The binder covered a surface of the bacterial Clp protease adapter protein ClpS where loops bearing aspartates, a tyrosine and prolines met helices with a mix of hydrophobic and polar side chains. It was a 71-residue minibinder that lay against this surface with two helices.

Target sequence: MSGSVKKPEATKVGSKSDTSVVIKERVKTQRPPLYGVILLNDDYTPMEFVIMILEKHFNKDHEGATQIMLKVHTEGRALCGIYPYEIAETKVTLVTQEAQRDGHPLQCVLERT

Starting binder sequence: SAEKRAKLDGHLRAKSVDAIAAHKRMNRGKARLRRQGSSQAEIDAHQERSNQKFRPTKAEHLRKIMAVMAQ

A model of the two together, with the target as the first chain:
Amino acid sequence: MSGSVKKPEATKVGSKSDTSVVIKERVKTQRPPLYGVILLNDDYTPMEFVIMILEKHFNKDHEGATQIMLKVHTEGRALCGIYPYEIAETKVTLVTQEAQRDGHPLQCVLERT
Amino acid sequence: SAEKRAKLDGHLRAKSVDAIAAHKRMNRGKARLRRQGSSQAEIDAHQERSNQKFRPTKAEHLRKIMAVMAQ
């Protein structure tokens, strides 16, 4: 079971040393990691399906969902939203299951920000 | 506007219909090649030819959608 952090202590000196110094990270100031949910381009997923997914799961209006869908095609991928891990994972799972249910090759992935 | 939305939805539907039909045709061709004992290389080539054949239709639909979005 993966634990939370343990960090090597940062060596802080008045003169700088660049040899392989192990840096201790202070955990108390870290915010929770956030994840981007990303759609990837393909040739066959219907544009209406992508727009429906963006409206339903990412709270986009029709025009905003259309803009993101176009970005998937022009740039190869597009960010749908940024969430804590559990929410982002759930959205990836739901999108993937709905695409597979309808026979679409749409891929949806997580990316730590 | 209602007019812009109706144009947009018409283009989105046309692309969706064409994409579904193209995907089915591509998949039927792959199934045929597998029944014939074709190599993975031949199946991949069919996939690529199908993709290339569909891309002009996809580009036309994208152009129409972008034009509506620019109104």
């Amino acid at each position: 079971m993966s634990g939370s952090v343990k960090k090597p202590e940062a060596t802080k000196v008045g003169s700088k040393s660049d040899t392989s110094v192990v840096i201790k990270e202070r955990v108390k100031t870290q915010r929770p990691p956030l994840y981007g949910v990303i759609l990837l381009n393909d040739d066959y997923t219907p544009m209406e399906f992508v727009i429906m997914i963006l409206e339903k799961h990412f709270n986009k209006d029709h025009e905003g969902a259309t803009q993101i869908m176009l970005k998937v095609h022009t740039e190869g991928r597009a960010l749908c939203g940024i969430y804590p891990y559990e929410i982002a994972e759930t959205k990836v799972t739901l999108v993937t299951q709905e695409a597979q249910r309808d026979g679409h090759p749409l891929q949806c992935v997580l990316e730590r920000t | 506007s209602a007019e812009k939305r109706a144009k947009l939805d018409g283009h989105l539907r046309a692309k969706s219909v064409d994409a579904i039909a193209a995907h089915k045709r591509m998949n039927r061709g792959k199934a045929r090649l597998r029944r014939q004992g074709s190599s993975q290389a031949e199946i991949d080539a069919h996939q690529e030819r199908s993709n290339q054949k569909f891309r002009p239709t996809k580009a036309e639909h994208l152009r129409k959608i972008m034009a509506v979005m620019a109104q």

All structures and binding outcomes described here were predicted by computation, and none was measured. Each mutant was made from the best design so far, called the working design, and compared with it.

N51H changed binder Asn51, on helix 2, which had rested against the target's Tyr44 and hydrogen-bonded to it through both side chain and backbone. Against the target, the N51H mutant was predicted to perform better than the starting design. His51 kept the packing and backbone bond with Tyr44, and also touched and hydrogen-bonded to target Asp43. On helix 1, binder Lys15 and Ser16 gained hydrogen bonds too. The imidazole ring probably helped by spanning neighbouring loop residues, and N51H was carried forward.

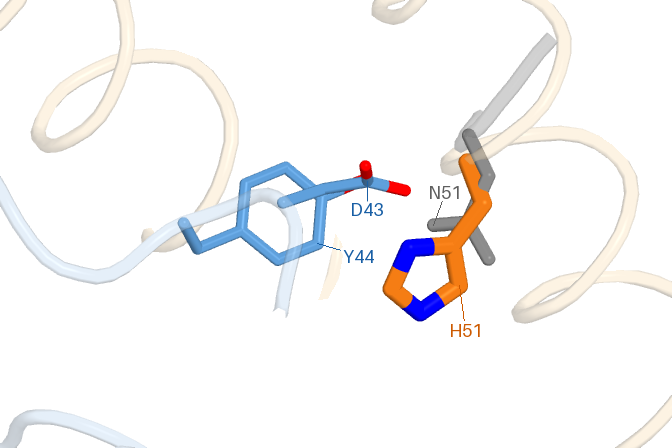
N51H beside target Asp43 and Tyr44, with the old side chain in gray, the new one in orange and target residues in blue. In every panel, a dashed line is a polar contact in that particular model; the text goes by what most predictions agree on, which may be fewer bonds.

I20K put a lysine in place of binder Ile20, a helix 1 residue that had leaned on target Pro46. Predicted binding worsened sharply. Lys20 still reached Pro46, but binder Ser16 lost its packing against target Glu48 and its bond to that residue's backbone. A flexible, charged chain may have been a poorer cover for the proline ring than a branched hydrocarbon.

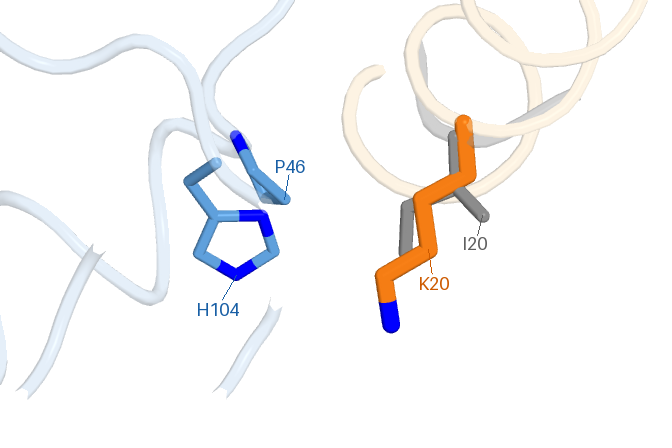
I20K with target Pro46 and His104.

H23Y enlarged the ring of binder His23, which sat on helix 1 against target Tyr44 and Pro105. The computed verdict was a large loss. Tyr23 kept both partners, while binder His51 gave up target Asp43 for a hydrogen bond to Tyr44, and binder Arg55 stopped packing against Asp43. The cost in this design may therefore have been indirect, through a looser hold on the aspartate.

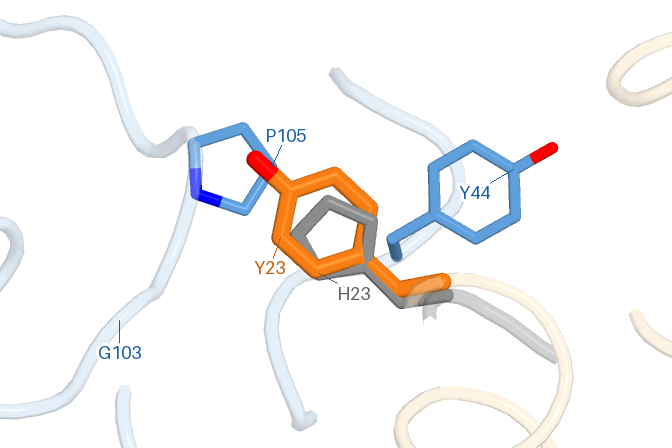
H23Y with target Tyr44, Gly103 and Pro105.

K58Q replaced binder Lys58 on helix 2, which had formed a salt bridge with target Asp43 and hydrogen bonds to Asn41, His73 and the backbone of Asp42. The mutant was predicted to perform far worse than the working design. Gln58 touched and hydrogen-bonded to Asp43 alone, and binder Lys15, Ser50 and His51 also lost bonds to the target loop. A shorter, neutral amide apparently could not stand in for a charged amine that tied this acidic loop to the adjacent helix.

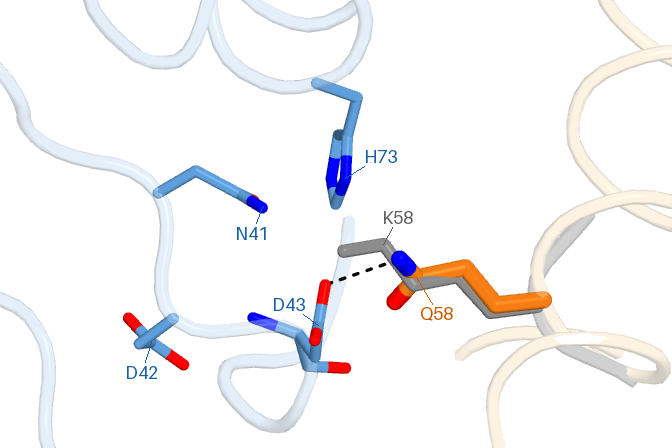
K58Q with target Asn41, Asp42, Asp43 and His73.

L62E placed a carboxylate at binder Leu62, on helix 2, where the leucine had nestled against target Met47 and His73. Modelled binding deteriorated greatly. The mutant could not be placed reliably on the target, so its contacts were unknown. A likely cause was the cost of stripping water from a charge in a largely nonpolar spot.

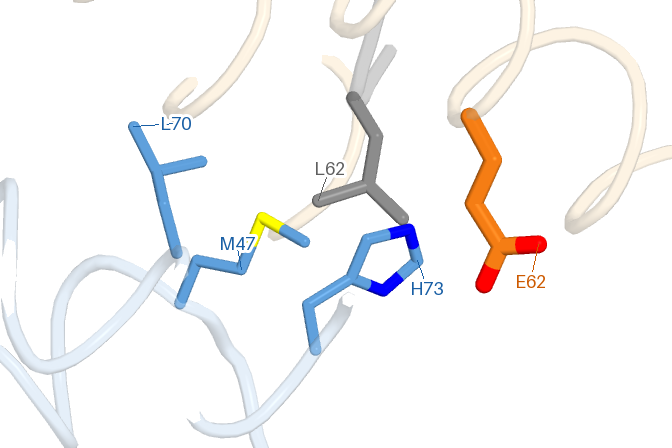
L62E with target Met47, Leu70 and His73.

M66S shortened binder Met66, a turn further along helix 2, which had lain against target Leu70. The predicted verdict was neutral. Ser66 only grazed Leu70, and binder Lys15 and Ser16 lost some hydrogen bonds. The methionine's contact seemed dispensable, but the replacement brought no gain and was not kept.

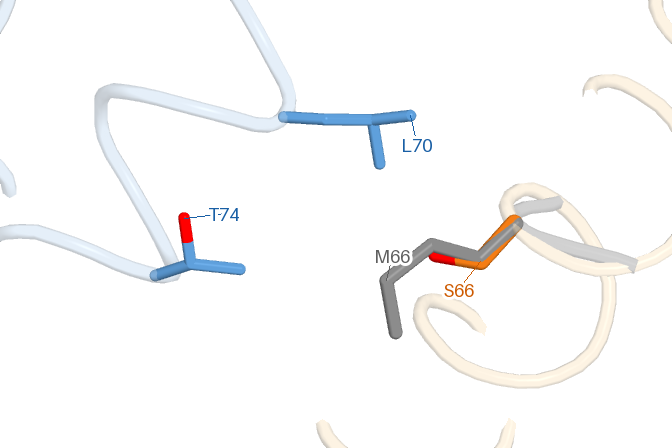
M66S with target Leu70 and Thr74.

K15Q removed the charge of binder Lys15, on helix 1, which had touched target Met47 and hydrogen-bonded to the backbones of Asp43 and Thr45. Against the target, this mutant performed better than the working design in the prediction. Gln15 stayed against Met47 and bonded to its backbone instead, although binder Ile65 lost touch with Met47 and binder Ser16 lost its bond to the target's Glu48 backbone. A neutral amide, able both to donate and to accept hydrogen bonds, plausibly cost less to bury beside the methionine. The working design became N51H+K15Q.

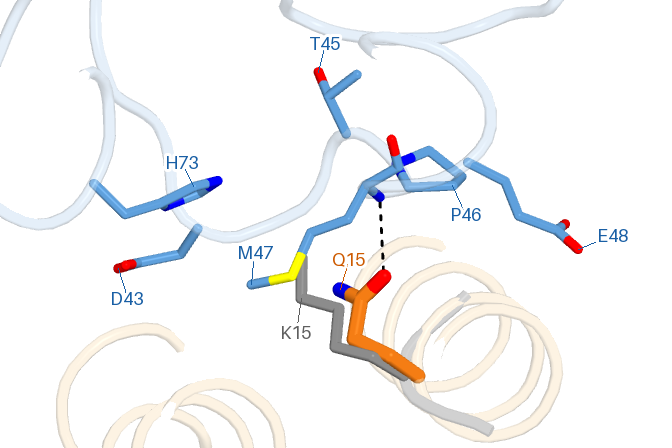
K15Q with target Asp43, Thr45, Pro46, Met47, Glu48 and His73.

F54W gave a larger ring to binder Phe54, which had pressed on target Asp43 and Tyr44 from helix 2. Predicted binding held steady. Trp54 retained that packing and added a hydrogen bond to the Asp43 backbone, but binder Ala19 lost contact with Tyr44 and binder Lys58 lost its bond to target Asn41. These changes may have cancelled out, and phenylalanine stayed.

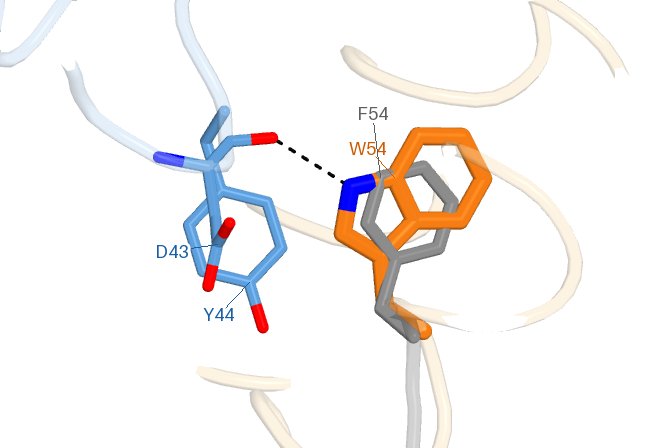
F54W with target Asp43 and Tyr44.

R13H replaced binder Arg13, the helix 1 partner in a salt bridge with target Glu48. The computed result was neither gain nor loss. His13 scarcely reached Glu48, which suggested that the bridge added little, as is common for ion pairs that compete with water.

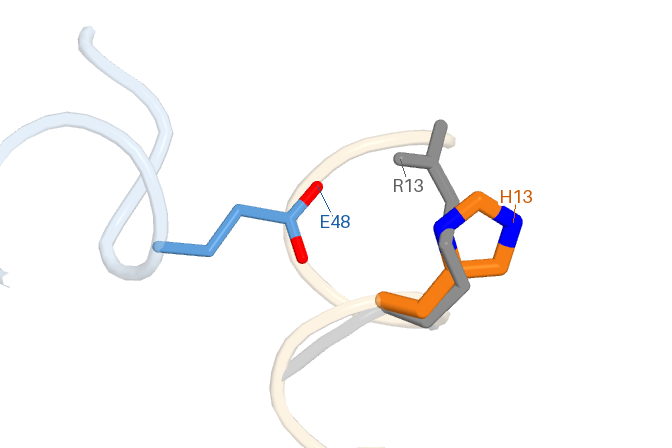
R13H with target Glu48.

D9N turned binder Asp9, on helix 1 and hydrogen-bonded to target His62, into its amide. The mutant was predicted to perform on par with the working design. Asn9 still bonded to His62, so the negative charge appeared unnecessary for that contact.

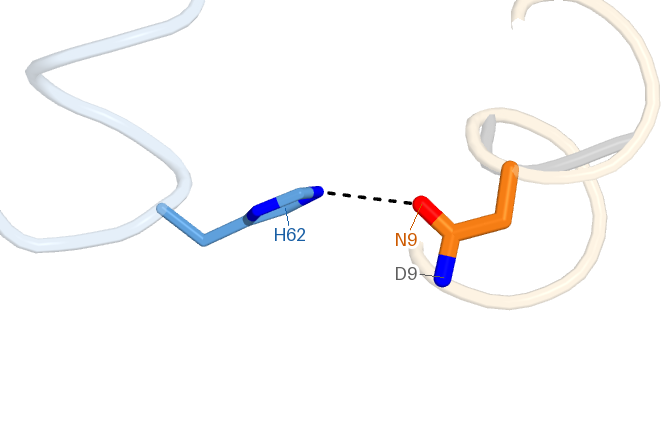
D9N with target His62.

H23Y was tried again, now in N51H+K15Q, where binder His23 touched target Tyr44 and Pro105 and also hydrogen-bonded to the Gly103 backbone. Modelled binding was about unchanged. Tyr23 kept the packing without the Gly103 bond, and this time binder His51 and Arg55 held on to target Asp43. That fitted the idea that the earlier loss had been indirect, and it showed that one replacement could fare differently in closely related designs. Histidine was retained.

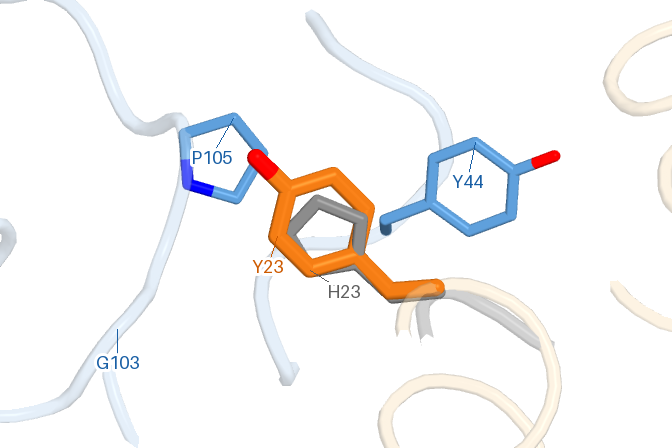
H23Y with target Tyr44, Gly103 and Pro105.

L12W introduced an indole at binder Leu12, which had fitted against target Met47 and Ile51 from helix 1. The predicted verdict was a heavy loss. Trp12 kept those partners and also reached the target's Glu48, Thr66 and Met69. However, the binder's Leu8, Ile65 and Met69 parted from target Thr66, Leu70 and Glu63, respectively. The bulky ring probably gained its own contacts by wedging both binder helices away from the surface.

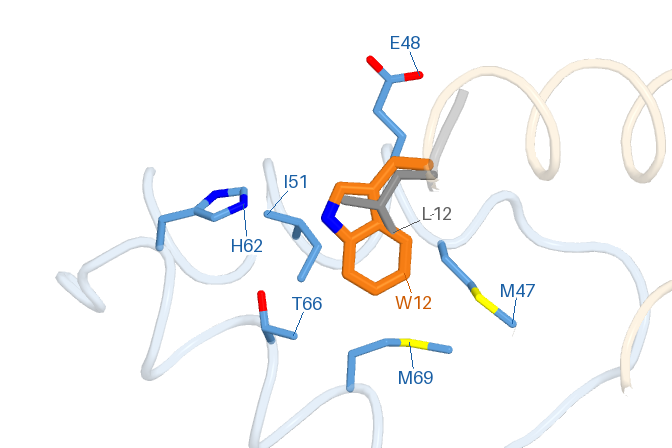
L12W with target Met47, Glu48, Ile51, His62, Thr66 and Met69.

A22Q lengthened binder Ala22, one of the helix 1 residues touching target Tyr44. The mutant was computed to perform about as well as the working design. Gln22 remained against Tyr44, and binder Ser50 gained a hydrogen bond to that tyrosine. There seemed to be room for a longer side chain, without any clear benefit.

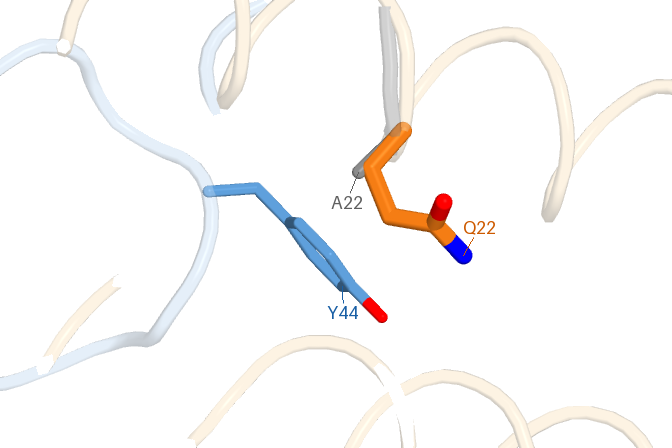
A22Q with target Tyr44.

R13N returned to binder Arg13 and its salt bridge with target Glu48, this time with a short amide. Predicted binding held. Like histidine before it, Asn13 made only marginal contact with Glu48, strengthening the inference that the bridge was optional.

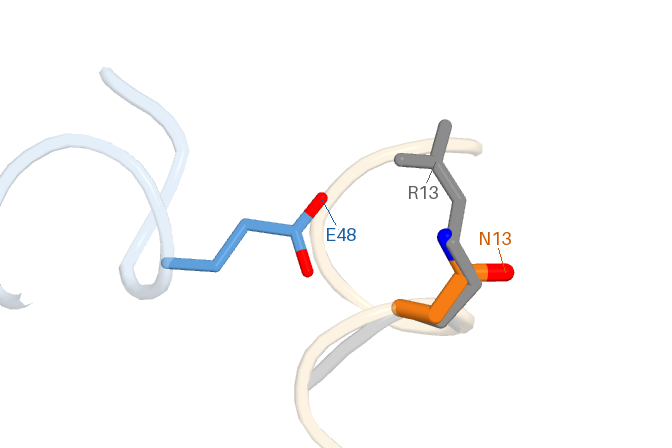
R13N with target Glu48.

S16Y put an aromatic ring at binder Ser16, on helix 1, which had hydrogen-bonded to target Glu48. The modelled verdict was neutral. Tyr16 lacked that bond but lay against target Pro46 and Glu48, so added packing may have made up for the lost polar contact.

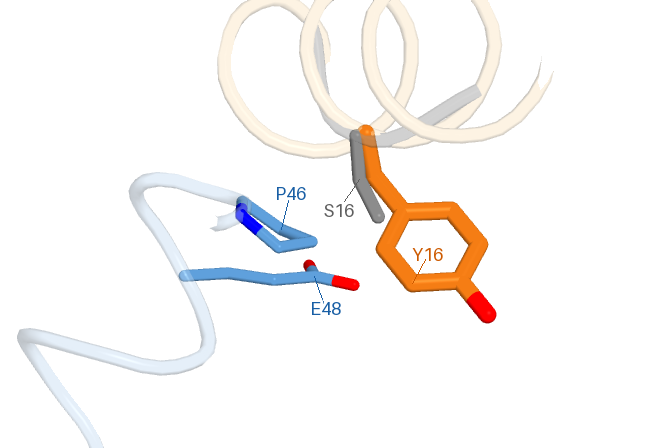
S16Y with target Pro46 and Glu48.

K4Y changed binder Lys4, near the start of helix 1, which had only brushed target Glu63. Against the target, the mutant was predicted to match the working design. Tyr4 was just as loosely engaged, while binder Arg13 gained packing with target Glu48 and binder Leu12 lost it with target Met47. The position was probably too peripheral to matter much.

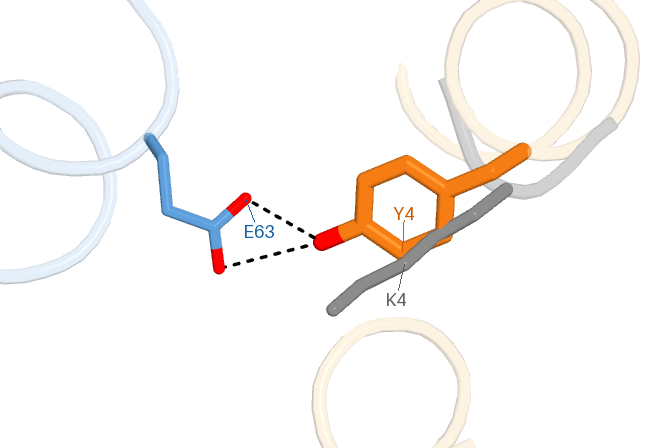
K4Y with target Glu63.

R5S trimmed binder Arg5, on helix 1, which had lain along target His62 and hydrogen-bonded to it. Computed binding stayed about the same. Ser5 made no lasting contact with the target, suggesting that this end of the helix contributed little.

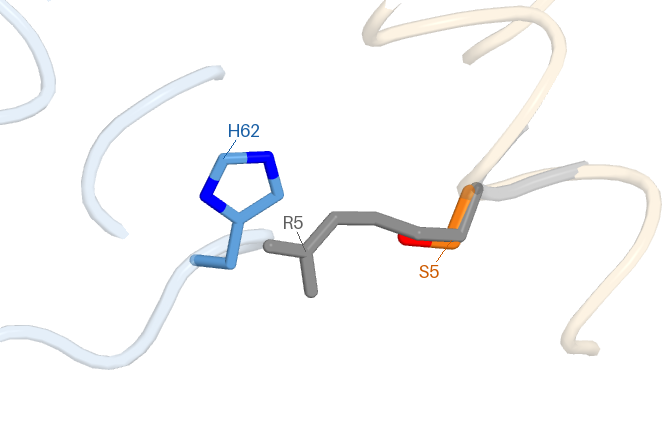
R5S with target His62.

The best design overall was N51H+K15Q. It was predicted to bind far better than the starting design, and its interface was modelled with confidence.

Final binder sequence: SAEKRAKLDGHLRAQSVDAIAAHKRMNRGKARLRRQGSSQAEIDAHQERSHQKFRPTKAEHLRKIMAVMAQ

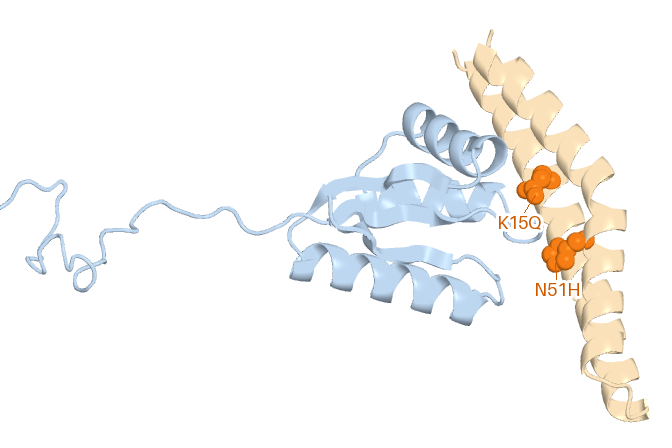
The final complex, with the target in pale blue, the binder in pale orange and the N51H+K15Q side chains as orange spheres.

Taken together, the predictions favoured a binder that held the target loop from Asn41 to Pro46 and covered the neighbouring Met47. On the polar side, they preferred lysine at binder position 58 to link the acidic loop with target His73, histidine at 51 to span target Asp43 and Tyr44, and neutral glutamine at 15 to meet the Met47 backbone. On the nonpolar side, they preferred medium-sized aliphatic residues: binder Leu12 against target Met47 and Ile51, Leu62 against Met47 and His73, and Ile20 against Pro46. Beside target Tyr44, binder position 54 accepted phenylalanine or tryptophan, while histidine was the safer ring at 23, since tyrosine was costly in one design and neutral in another.

Binder positions 4, 5, 9, 13, 16, 22 and 66 tolerated the replacements tried, though only singly tested, and none of those was kept. The predictions argued against putting lysine at binder position 20 or glutamate at 62, crowding position 12 with a large ring, or giving up the charged amine at 58.